Mutating a nanobody against a GIY-YIG domain-containing protein

Our target was a bacterial GIY-YIG domain-containing protein: MSDWYLYLIRTAQGQLYTGISTDPVRRLRQHRGELAGGAKSLRGKGPLTLVYQQPYPCRASASKAEYQVKQLSKAAKEQLISRSAPLTNSE

Our starting nanobody, numbered sequentially rather than by an antibody scheme, was: QLQLQESGPGLVKPSETLSLTCTVSGGSINDELYYWGWIRQPPGKGLEWIGHINVKGYTDYNPSLENRVTISVDTSKNQFSLKLSSVTAADTAVYYCARGWLLSPEPDHRGQGTLVTVSS

Folding the sequences together gives this model.
Amino acid sequence: MSDWYLYLIRTAQGQLYTGISTDPVRRLRQHRGELAGGAKSLRGKGPLTLVYQQPYPCRASASKAEYQVKQLSKAAKEQLISRSAPLTNSE
Amino acid sequence: QLQLQESGPGLVKPSETLSLTCTVSGGSINDELYYWGWIRQPPGKGLEWIGHINVKGYTDYNPSLENRVTISVDTSKNQFSLKLSSVTAADTAVYYCARGWLLSPEPDHRGQGTLVTVSS
């Protein structure tokens, strides 16, 4: 039983990338080029930092959250990150 | 500190439009990280989600009500509103306004509620 996670990655230049995955740590490795399949928009943007994650019970709920977060201004995404607890396993 | 207060007519005639306003105090409605919504409880029944809106105007409505529901926000008055058209006796309920954190399934604040009766 894998949860789906909404996650945010910060690039070296401070841009934010929003995605969903069942395994954000592995997904980060893909984005870093350590594994195949990373997003083209993140190529060459390292070092990449996982700065937010939140679990959801299914892909549909994670996708809805992803859509909502993608609509946020960059400032609001930064507020989302700063209001959240330090990055930990979440339930 | 944050308080939500419902206001509007307590009695609405069948086929007319139910119209409620929620006034927000102790905080600003102009915050992208929250949604502002309406729930109701018909007599003897559980809570029913009606819908919500964010400050950019994106709405999400209960599919069973969506053809009759409009939720809007007025940031200059720190208020948001509900209009429910073509009401019947089945729409009699206690109506609550609410705030929820964008990524939370449940609201974190709710008003005290206002009874709206649909009757001839």

Every structure and binding outcome here was predicted by computer rather than measured.

The first candidate was L33I, in the binder's CDR1 loop, where leucine lay against the target's L72, A76, Q79, L80 and R83. In the prediction, this mutation seemed unfavorable to binding. Isoleucine reached only A76 and Q79, although binder Y58 picked up target Y67 and Q68. Branching near the backbone may have fitted poorly here.

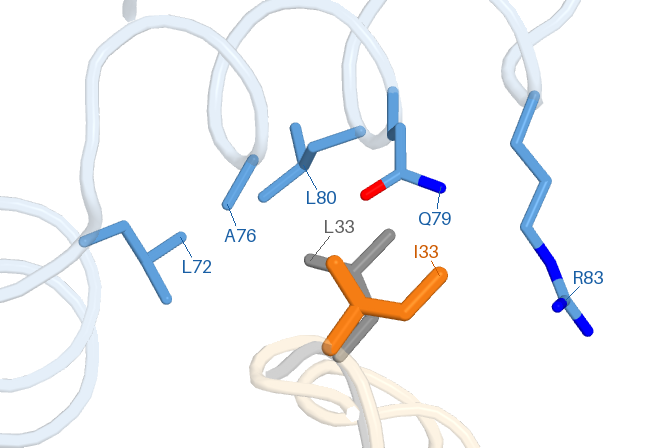
L33I, with the old side chain gray, the new one orange, and target L72, A76, Q79, L80 and R83 blue. In every panel, a dashed line is a polar contact in that particular model; only those that persist from model to model count as bonds in the text.

L33D put a negative charge in place of that same leucine. Once it was in the sequence, predicted affinity was far lower. No reliable bound arrangement emerged, perhaps because burying a charge beside the target's leucines was too costly.

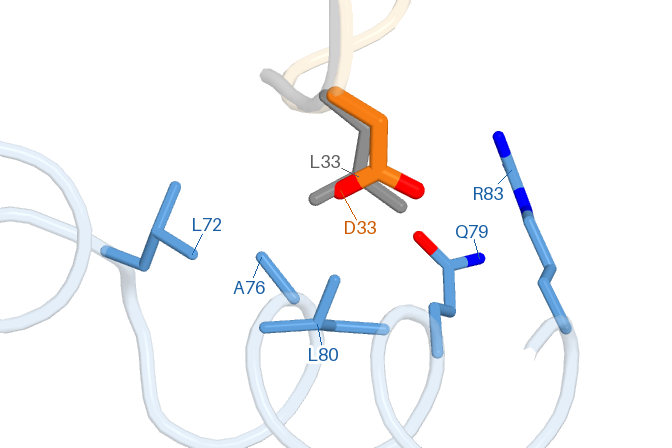
L33D, overlaid on the earlier pose, with target L72, A76, Q79, L80 and R83.

L33Y offered that patch a large aromatic ring. It likely made the nanobody a far looser binder. The complex could not be modelled with confidence, and the ring may simply have been too bulky.

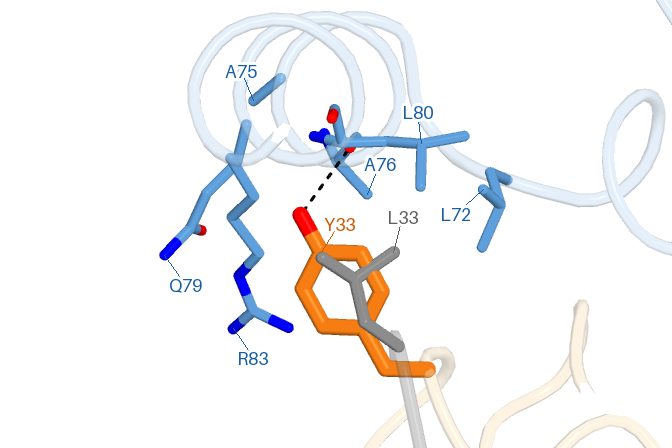
L33Y with target L72, A75, A76, Q79, L80 and R83.

D31N neutralized a CDR1 aspartate that formed a salt bridge with target R83. If tested, it should come out about level with the starting design. Asparagine held no lasting contact, suggesting that the bridge had contributed little. We kept D31.

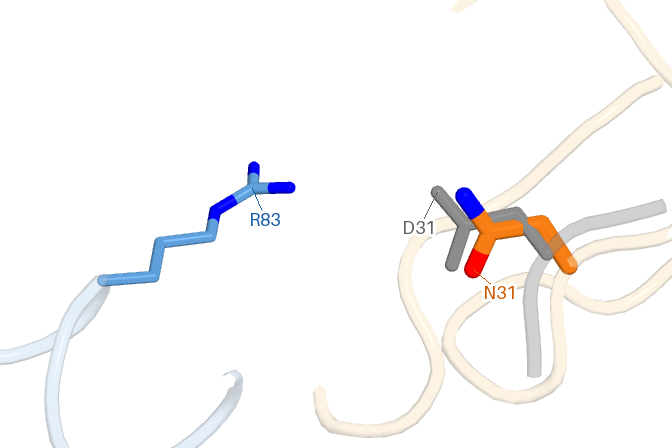
D31N with target R83.

L33N placed a small, neutral amide where leucine touched the target from L72 to R83. This seemed favorable to predicted binding, and the candidate became our working design. Asparagine rested against target A76 and hydrogen-bonded to its backbone. Binder Y58 gained target Y67 and binder W101 gained Q79, while binder L103 lost packing against Q54 and V69. A hydrogen bond made without aspartate's charge may have outweighed the lost hydrophobic contact.

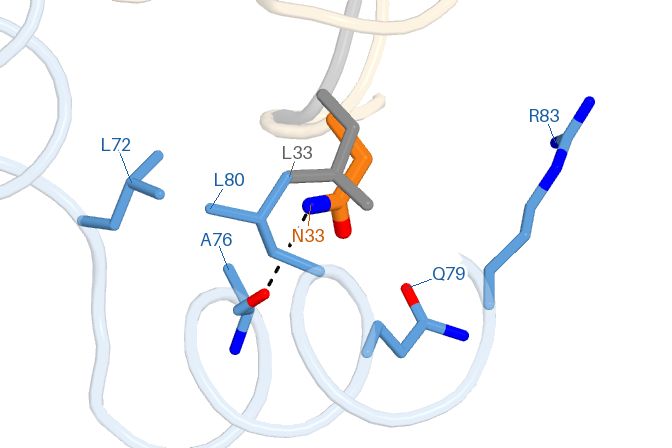
L33N with target L72, A76, Q79, L80 and R83.

E106D shortened a CDR3 glutamate that had no stable hold on the target. With it in the sequence, computed affinity was essentially unchanged. Aspartate was similarly disengaged, which probably explained the result, and E106 stayed.

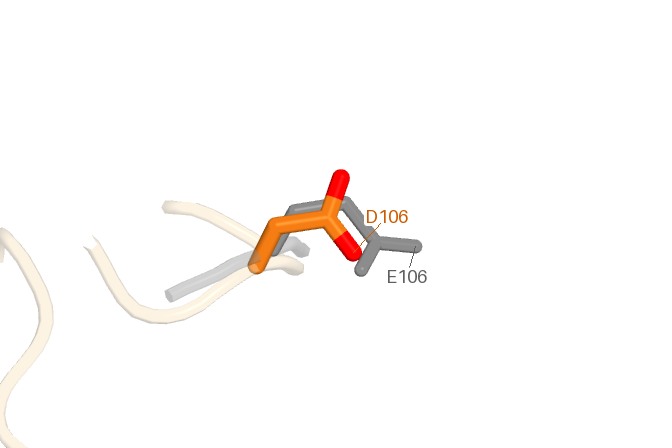
E106D, with no target residue near enough to show.

In CDR2, N54L replaced an asparagine that only grazed target Q68. It likely made the nanobody a tighter binder than the working design, and we carried it forward alongside L33N. Leucine settled against Q68, plausibly because its nonpolar surface covered that helical glutamine's carbon chain better.

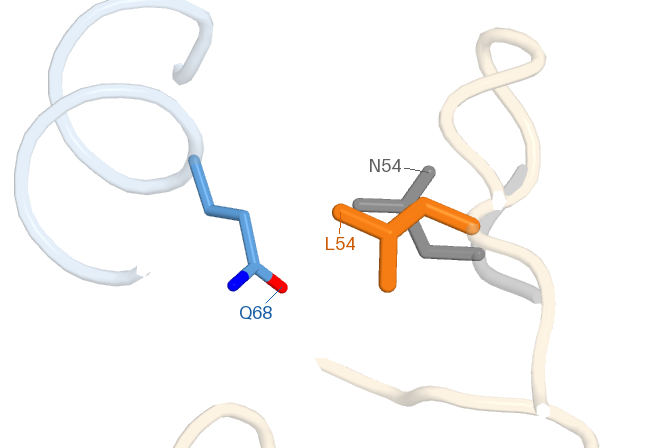
N54L with target Q68.

L103P changed a CDR3 leucine that by now nestled among target Y52, A65, V69 and L80, its backbone hydrogen-bonded to Q54. If tested, it should fall far behind the working design. Proline touched target L6 instead of A65, and the backbone bond moved to Y56. The binder gained contacts with target K64 and Q68, but its W101 left Q79, and its Y34 and K56 lost hydrogen bonds to R83 and Q71, respectively. Proline, rigid and lacking a backbone NH, may have shifted the whole fit.

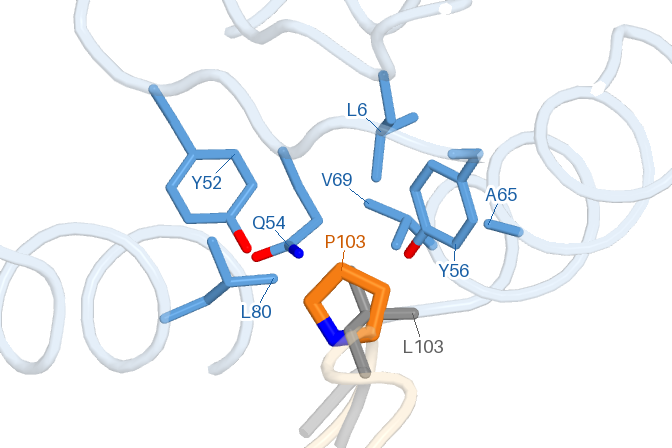
L103P with target L6, Y52, Q54, Y56, A65, V69 and L80.

Y58N removed a CDR2 ring that leaned on target Y67 and Q68. In the modelled complex, this seemed unfavorable to binding. Asparagine hardly reached either residue, so this part of the helix apparently suited a broader side chain.

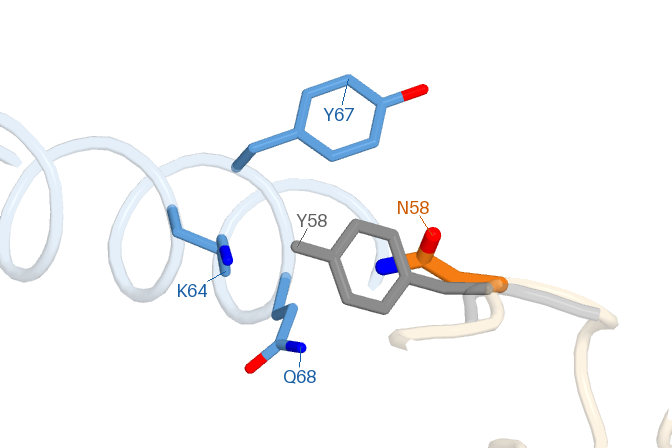
Y58N with target K64, Y67 and Q68.

E32D trimmed a CDR1 glutamate that touched target A76 and hydrogen-bonded to both the backbone and side chain of S73. Once it was in place, expected affinity was much lower. No dependable pose was found. Since the charge was preserved, reach to the target's loop was probably what mattered.

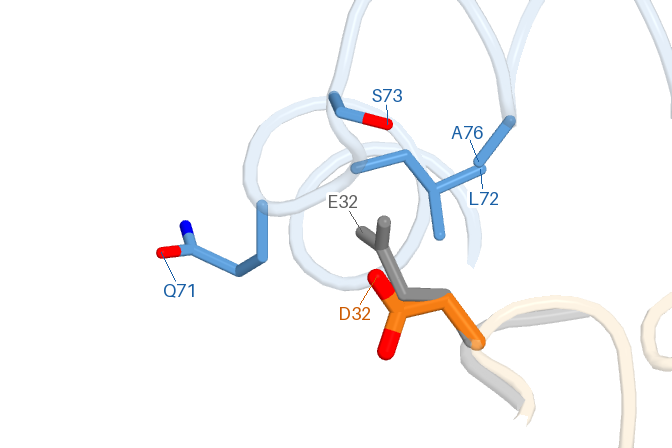
E32D, overlaid on the earlier pose, with target Q71, L72, S73 and A76.

N33H replaced the binder asparagine bonded to the backbone of target A76. It likely made a far looser binder than the working design. Histidine touched A76 and Q79 without that bond. Binder L102 gained target Q68, but binder Y34 lost R83 and W101 lost Q79. As with tyrosine, a ring may have been too large here.

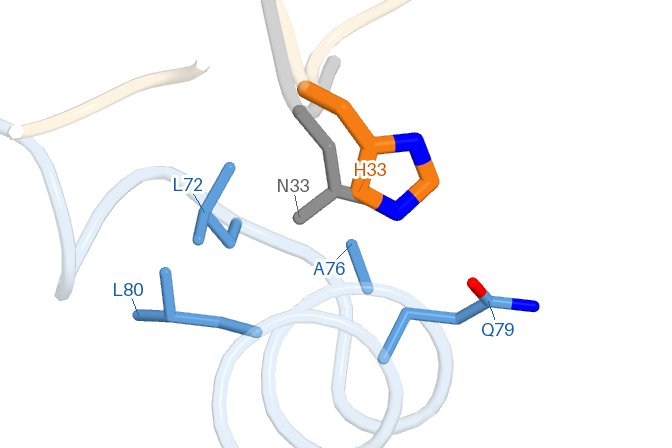
N33H with target L72, A76, Q79 and L80.

L103E introduced an acid where the binder's leucine met target Y52, A65, V69 and L80. In a test, it would be expected to trail the working design badly. Its placement was uncertain, but a charge would presumably be poorly accommodated in such a hydrophobic pocket.

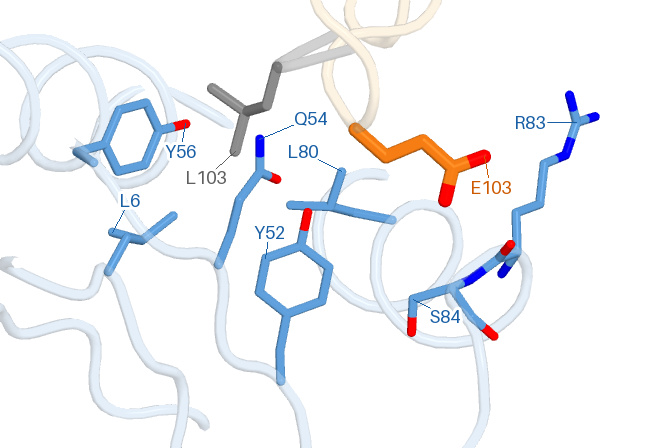
L103E, overlaid on the earlier pose, with target L6, Y52, Q54, Y56, L80, R83 and S84.

W101D exchanged the CDR3 tryptophan lying across target Q79, L80 and R83 for aspartate. This seemed strongly unfavorable to predicted binding. Aspartate kept only R83, forming a salt bridge, while binder Y34 lost its bond to that arginine and binder N33 gained Q79. The charge pair apparently could not replace the ring's broad surface.

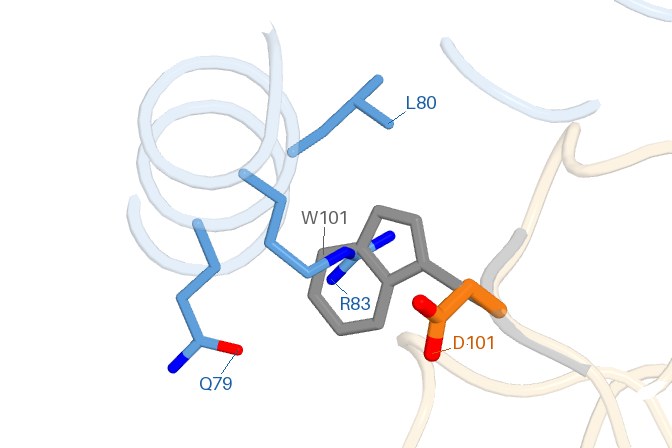
W101D with target Q79, L80 and R83.

W101Y set a smaller aromatic against the same helical stretch. With it in the sequence, computed affinity was far lower. Tyrosine touched only target R83, and binder Y34 again lost its bond. Binder N33 also left target A76 to hydrogen-bond with Q79, suggesting that tryptophan had helped position CDR1.

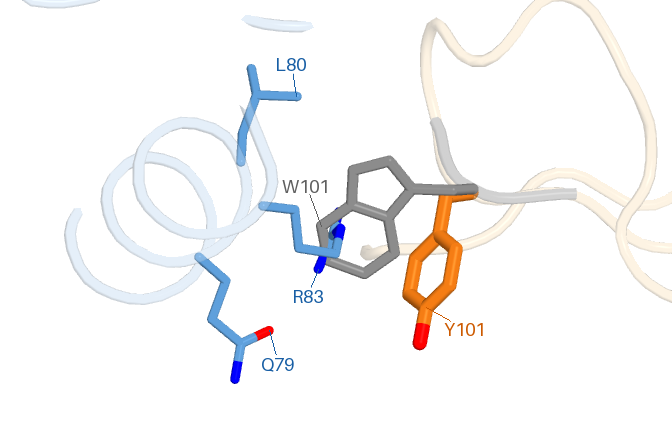
W101Y with target Q79, L80 and R83.

W101H replaced that tryptophan with a compact, polar ring. It likely made the nanobody a much looser binder. There was no trustworthy pose to inspect, though the result fitted a need for tryptophan's full size.

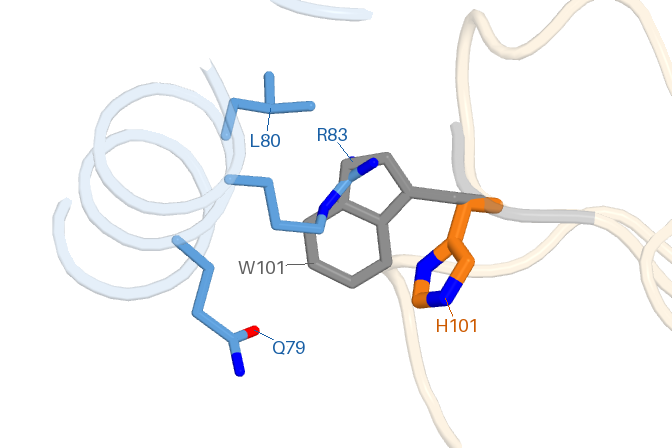
W101H with target Q79, L80 and R83.

L103F enlarged the binder leucine seated between the target's strand and helices. If tested, it should come out far behind the working design. Phenylalanine kept target A65, V69 and L80 and added Q68, but lost Y52 and the backbone bond to Q54. Its bulk may have pushed the loop off the strand.

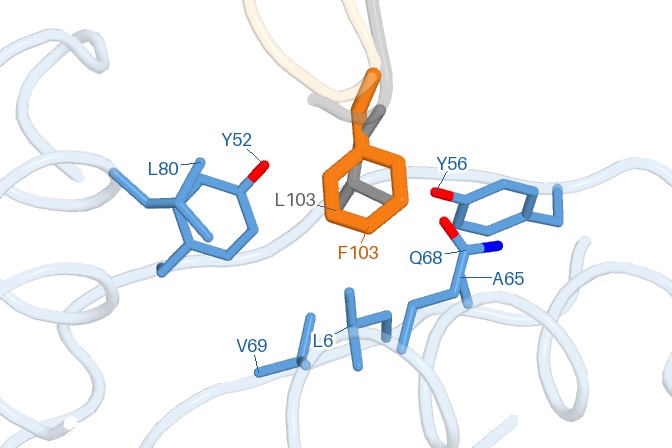
L103F with target L6, Y52, Y56, A65, Q68, V69 and L80.

The best design overall was L33N+N54L: QLQLQESGPGLVKPSETLSLTCTVSGGSINDENYYWGWIRQPPGKGLEWIGHILVKGYTDYNPSLENRVTISVDTSKNQFSLKLSSVTAADTAVYYCARGWLLSPEPDHRGQGTLVTVSS

It was predicted to bind far better than the starting nanobody, with moderate confidence in the modelled interface.

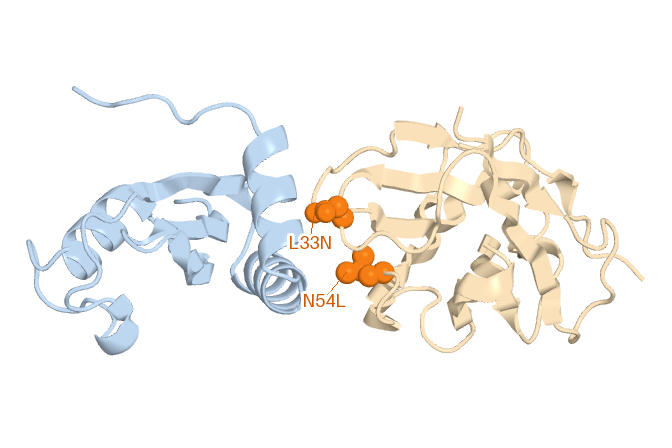
The final complex, with the target pale blue, the binder pale orange and the L33N+N54L side chains as orange spheres.

So what did the predictions favor? In the binder's CDR3, they favored tryptophan at 101, spanning target Q79, L80 and R83, and leucine at 103, filling the hydrophobic pocket with its backbone bonded to target Q54. In CDR1, they favored glutamate at 32, long enough to reach target S73, and a small, neutral amide at 33 for the backbone of target A76. In CDR2, they favored leucine at 54 and tyrosine at 58, together covering target Y67 and Q68. Conservative mutations at binder positions 31 and 106 mattered little. The predictions argued against shrinking 32, 58 or 101, against isoleucine, an acid or a ring at 33, and against proline, an acid or extra bulk at 103.